Client: The target is a bacterial polymer-forming cytoskeletal protein: MSEGNPKGNLFVGAGVTANGTMTAPGLIVIDGAVDGVLNASAIDITRNGIVKGETTATNIRVAGQLMNTSTAHQSLLIEATGEVTGDITYGDLEIQKGGNISGTIISTPPKR

The starting design is an 87-residue minibinder: MLVLELESDVEIDVRVLIDGRRVPPPGDLAIRGSRRAVLPLRPGQELRIEARPRADPSARPQVFEYFAAPGRPVDEDFDIRFNPPPN

Folding the sequences together gives this model.
Amino acid sequence: MSEGNPKGNLFVGAGVTANGTMTAPGLIVIDGAVDGVLNASAIDITRNGIVKGETTATNIRVAGQLMNTSTAHQSLLIEATGEVTGDITYGDLEIQKGGNISGTIISTPPKR
Amino acid sequence: MLVLELESDVEIDVRVLIDGRRVPPPGDLAIRGSRRAVLPLRPGQELRIEARPRADPSARPQVFEYFAAPGRPVDEDFDIRFNPPPN
């Protein structure tokens, strides 16, 4: 829009493919493709985003595709266009109408 | 230090911005090229990389952005491929 993504720690735009290990202490926003390891406090995979490999965060929001291994220590939100597949671990899960989750699914509620 | 591995199968022009100011780019990225760049990004600064195919300078750029968190040394190594449309 009129300004970039000033609040994100990492942004992978459409048409961009990032490989390897990407660790950010804050927010990672994926509007392109990632193949590898993602670690952040929050990960936001947009409708255009495609992520495979190992994804770990406290909170994960998925409107695109998240594959292979993912861990959301607190919350996993799958939006209406989101698809999460593979080996999936979460504290709490929310799936909007239209969202999809499949594979090996483990719920480990956050400890109190 | 921020280390970037920049890749493209087609010839692209790359613009690097730190806090919205252009810095000397890593140079031309040739077809099937890989370029390594080391940037002196400091904590609290924002990196933006814009890539356009040389064959179409009016194309919307492909974008990668990174904001270095304040209070931590920058020690990152990113491998980034730009896939502009062939038109």

Where do they meet?

Consultant: The site covers the target's strand residues L10 to V12 and V16 to T23, plus loop residues N9, G13 to G15 and P25. All structures and binding effects here come from prediction, not measurement.

The binder's fifth strand makes backbone hydrogen bonds from V63, E65 and F67 to target G13, F11 and N9. Its sixth strand and the following loop do likewise, from D79, R81 and N83 to target N19, T17 and G15. The binder's aromatic residues F64, Y66, F78 and F82 cover a hydrophobic patch formed by target L10, V12, V16 and M22.

Client: What does the binder mutation F82M do?

Consultant: Predicted binding is reduced. In the sixth strand, F82 rests against target V16, and methionine keeps that contact, but neighboring binder N83 loses its hydrogen bond to target T17. A flexible chain may cover the valine less well than a flat, rigid ring. The starting design stays.

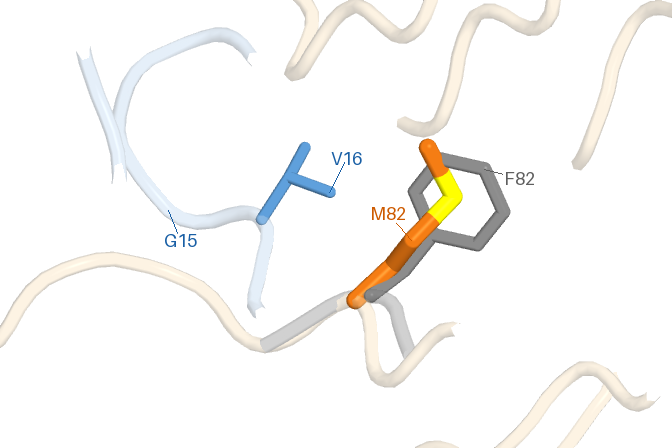
F82M near target G15 and V16, with the old side chain gray, the new one orange and target residues blue, as in all the close-ups. Dashes in these pictures mark polar contacts in a single prediction; the description keeps to bonds found in a majority of the models.

Client: How about E65D+F82Y?

Consultant: The modelled interaction gets much weaker. In the fifth strand, aspartate keeps E65's backbone bond and contact with target F11 but, being shorter, loses the hydrogen bond to the backbone of target N5. Tyrosine at 82 leaves target V16 and only grazes G15, perhaps because its hydroxyl is awkward to accommodate there. Either loss could matter, and this variant cannot separate them.

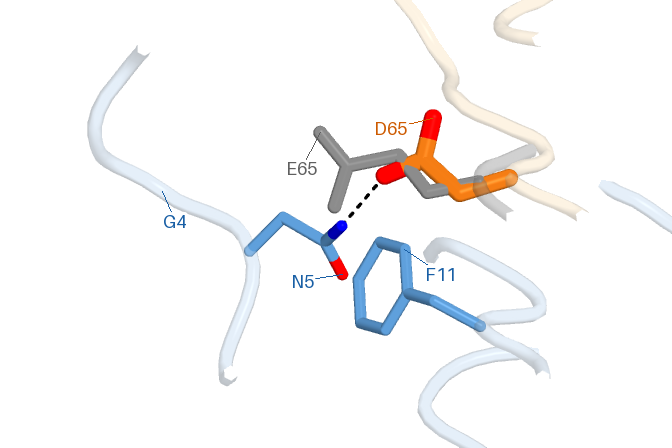
E65D with target G4, N5 and F11.

Client: And A69K?

Consultant: It is disfavored by the calculation. A69, in the binder loop after the fifth strand, only brushes target N9 and P25. Lysine makes fuller contact with P25, so the contacts don't explain the loss. Its positive charge or the cost of ordering a long side chain might.

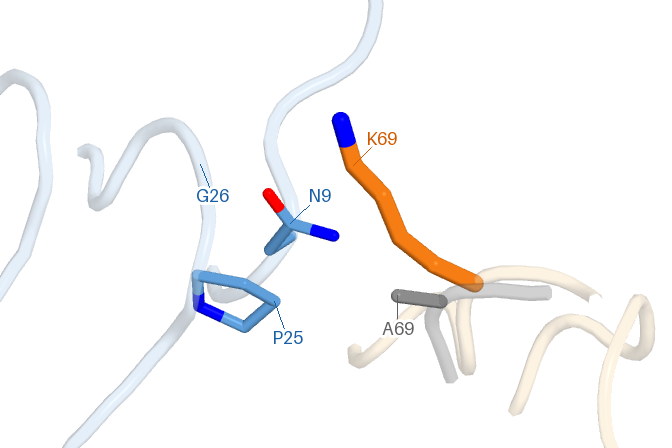
A69K beside target N9, P25 and G26.

Client: What happens with F64V+N83T?

Consultant: Predicted binding is far weaker. F64, in the fifth strand, lies across target L10 and V12, whereas the small valine reaches neither and meets V16 instead. In the loop, threonine at 83 keeps the backbone pairing with target G15 but loses asparagine's additional hydrogen bonds to G15 and T17. Hydrophobic coverage and polar contacts go together, so neither mutation can take the whole blame.

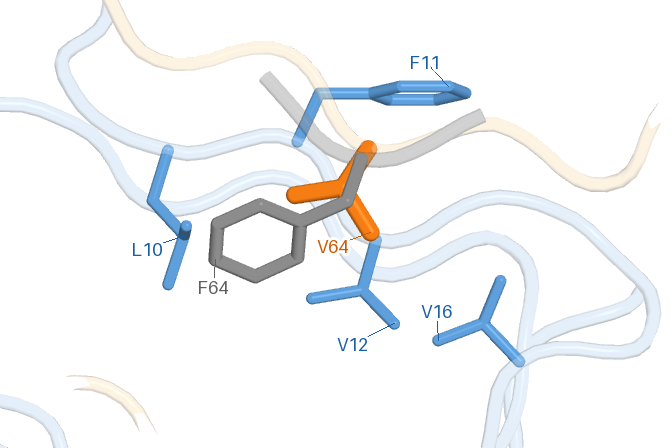
F64V with target L10, F11, V12 and V16.

Client: What about F64L by itself?

Consultant: This is predicted to weaken binding. Leucine holds on to target L10 but lets go of V12. Both smaller replacements at binder position 64 fail to span those residues, which suggests that the breadth of the ring matters as well as its hydrophobicity.

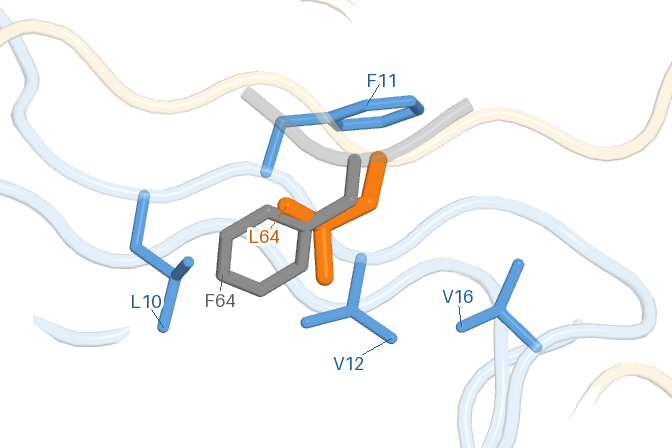
F64L with target L10, F11, V12 and V16.

Client: How does R81G fare?

Consultant: Predicted binding is essentially unchanged. Glycine removes this sixth-strand side chain's contact with target T17 but preserves the backbone bond to it. Elsewhere, binder F64 gains contact with target V16, and binder N83 loses its bond to T17. The arginine side chain seems dispensable, though these shifts could offset one another. With no gain, R81 stays.

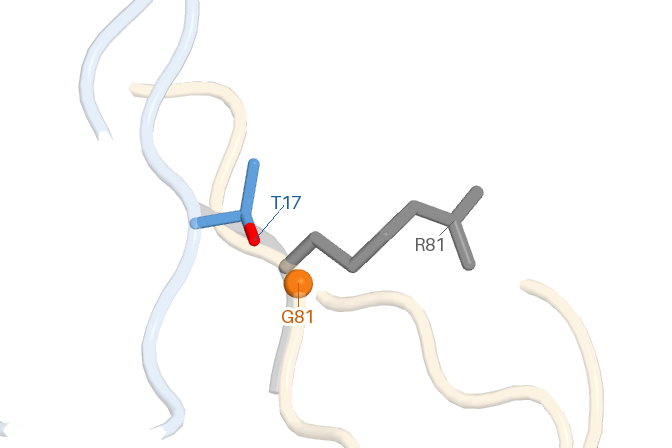
R81G next to target T17.

Client: What is the result for E65V+D77N?

Consultant: The calculation strongly disfavors it, and the binder can no longer be placed reliably, so there are no new contacts to describe. Before the change, E65 bonds to target N5 and F11, while D77, in the sixth strand, has no persistent contact with the target. That makes losing the glutamate the likelier cause, although D77 could matter indirectly.

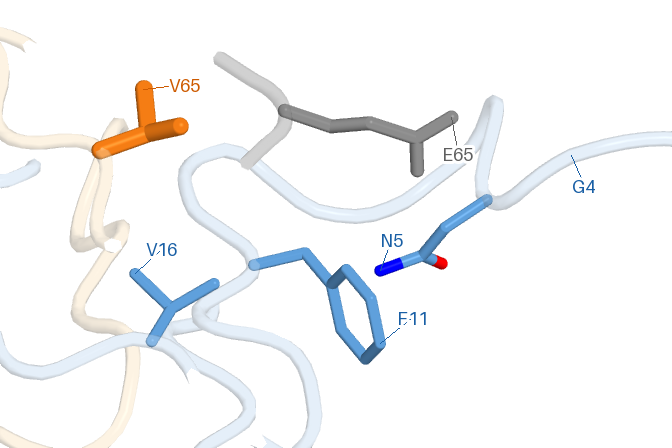
E65V with target G4, N5, F11 and V16, the variant laid onto the earlier design's pose.

Client: And E65L+I80L?

Consultant: Again predicted binding is greatly reduced, with no trustworthy arrangement of the complex. I80, in the sixth strand, originally just skims target V16 and T17. Leucine at 65 might seem a good partner for target F11, but its side chain cannot hydrogen-bond as glutamate does. Position 65 is the common thread with the previous variant, though I80L may contribute.

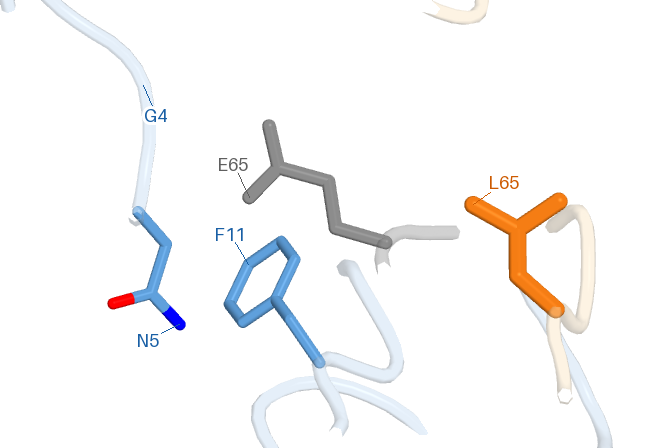
E65L with target G4, N5 and F11, the variant laid onto the earlier design's pose.

Client: What does A69D do?

Consultant: Predicted binding is improved, and this becomes the best design so far. Aspartate turns alanine's glancing contacts with target N9 and P25 into a firmer one with P25. Lysine also reaches P25, with the opposite outcome, so that contact cannot be the whole explanation. The binder loop may prefer a short or negatively charged side chain, but no salt bridge appears to support a charge argument.

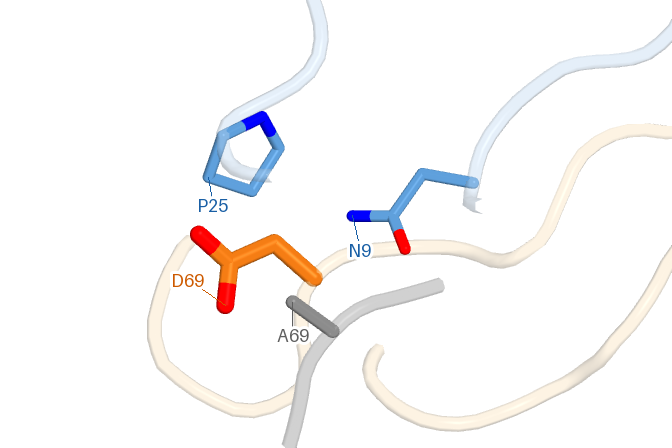
A69D beside target N9 and P25.

Client: With D69 in place, what about F78W+D79L?

Consultant: The modelled interaction gets stronger, and both sixth-strand mutations join the best design so far. Tryptophan keeps F78's contact with target M22 and adds a hydrogen bond to the backbone of target T21, plausibly through the ring NH that phenylalanine lacks. Leucine at 79 keeps aspartate's backbone bond and contact with target N19, and may suit a strand better. Meanwhile, binder F64 gains target V16, and binder N83 loses its extra bond to G15. How the credit divides is unclear.

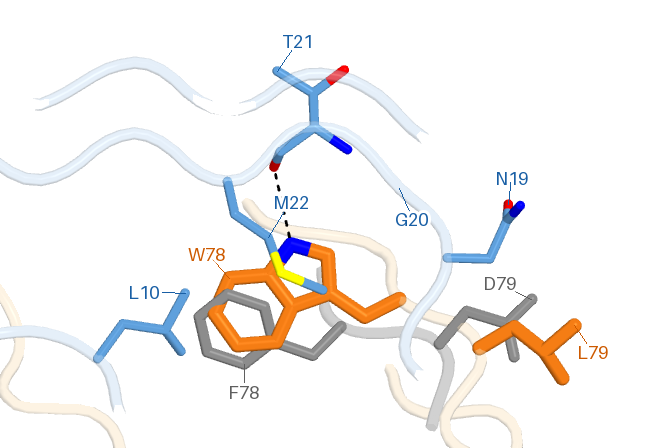
F78W+D79L with target L10, N19, G20, T21 and M22.

Client: How does E65L+D77E do on that design?

Consultant: Predicted binding is much weaker, and the binder's placement becomes too uncertain to read contacts from. In the best design so far, E65 hydrogen-bonds to target S2 and pairs with the backbone of F11, while D77 still has no lasting partner on the target. Position 77 keeps its charge this time, which adds to the suspicion on position 65.

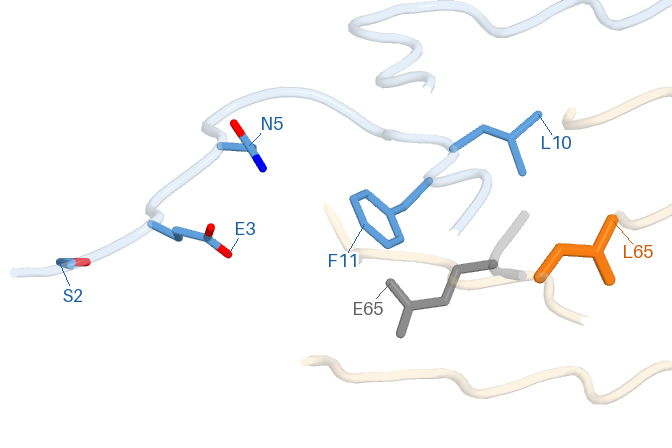
E65L with target S2, E3, N5, L10 and F11.

Client: What about Q62M?

Consultant: It is predicted to strengthen binding and is carried forward. This fifth-strand position lies against target G15 both before and after. Glycine has no side chain, so a nonpolar methionine may settle onto the exposed backbone more comfortably than a polar amide does. That is an inference, since the contact partner stays the same.

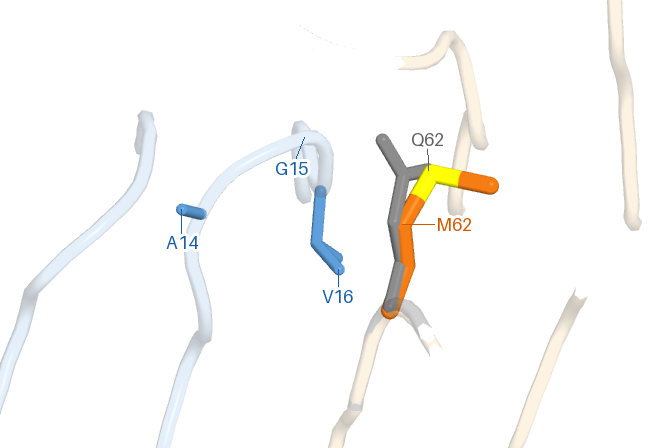
Q62M near target A14, G15 and V16.

Client: And W78M?

Consultant: Predicted binding is reduced, so W78 stays. Methionine still touches target M22, but the hydrogen bond to the T21 backbone disappears. This single mutation supports a real role for tryptophan, through that bond, its broad ring or both. It does not reveal what L79 contributes.

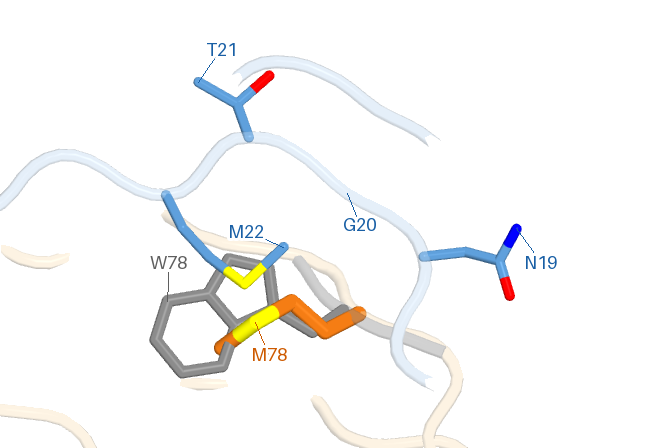
W78M with target N19, G20, T21 and M22.

Client: What does I80V change?

Consultant: Predicted binding stays about the same, and I80 is kept. Isoleucine skims target V16 and T17, and valine does so too, with a light touch on A18. Both are beta-branched residues suited to strands, and neither appears to carry much of the interface.

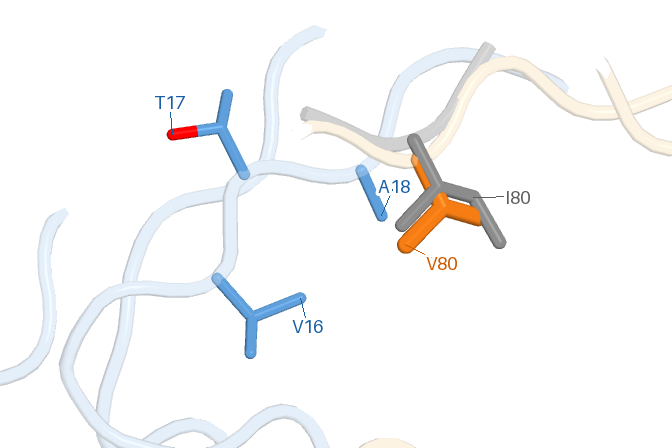
I80V with target V16, T17 and A18.

Client: How about M62L+N83D?

Consultant: The modelled interaction is about as strong as before, so neither mutation is adopted. Leucine lies against target G15 as methionine does, consistent with a nonpolar preference at 62. By now binder N83 has only its backbone bond to G15, which aspartate preserves. Both positions appear tolerant, although opposing effects could cancel.

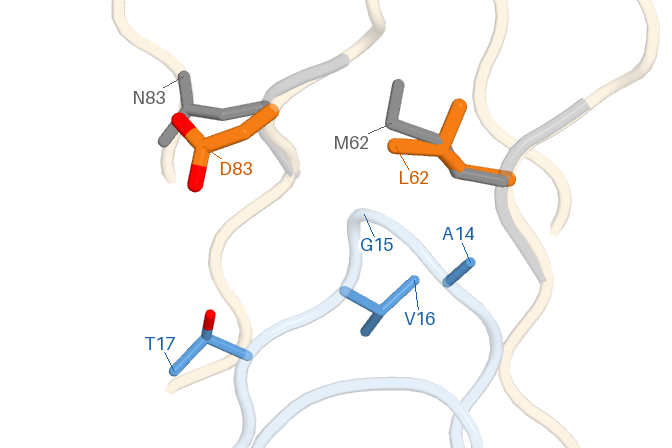
M62L+N83D with target A14, G15, V16 and T17.

Client: And E65A+D77N?

Consultant: This is heavily disfavored by the calculation, which finds no dependable placement for the binder. D77 again has no regular target contact to lose. In the best design so far, E65 shows only its backbone bond to target F11, which alanine could also make, so the contacts don't explain the loss. Overall charge or fleeting bonds to the target's N-terminal segment are possibilities.

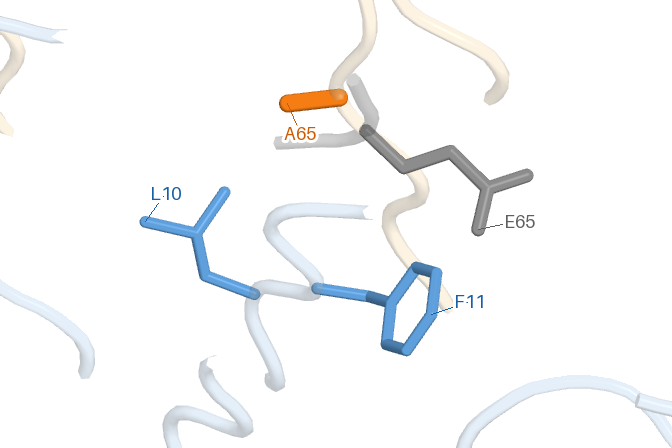
E65A with target L10 and F11.

Client: Which design comes out best overall?

Consultant: The one carrying Q62M+A69D+F78W+D79L. Its predicted binding is far stronger than the starting design's, and its interface is modelled with confidence.

Its sequence is: MLVLELESDVEIDVRVLIDGRRVPPPGDLAIRGSRRAVLPLRPGQELRIEARPRADPSARPMVFEYFADPGRPVDEDWLIRFNPPPN

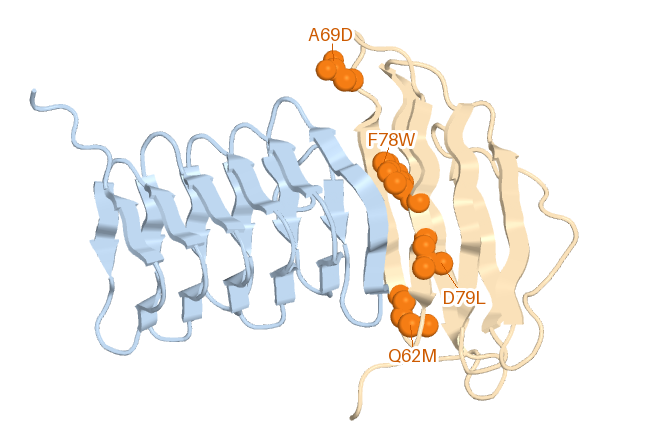
The whole final complex, with the target pale blue, the binder pale orange and the side chains that differ from the start as orange spheres.

Client: So what does this target want from a binder?

Consultant: The predictions favor backbone pairing along both binder strands, to target N9, F11 and G13 on one side and G15, T17 and N19 on the other, with large side chains over the hydrophobic patch. On the binder, that means F64 spanning target L10, V12 and V16, F82 against V16, and W78 covering M22 while bonding to T21. Y66 also covers target L10, though no variant tests it.

They also favor a nonpolar residue at binder position 62 against target G15, and aspartate at 69 beside P25. Leucine at 79 is supported only together with W78. Binder positions 80, 81 and 83 look more forgiving, at least toward valine, glycine and aspartate respectively.

The calculation argues against lysine at 69, smaller aliphatic residues at 64 and methionine at 78 or 82. Glutamate is the safest choice at 65: every variant replacing it has much weaker predicted binding, although each also carries a second mutation.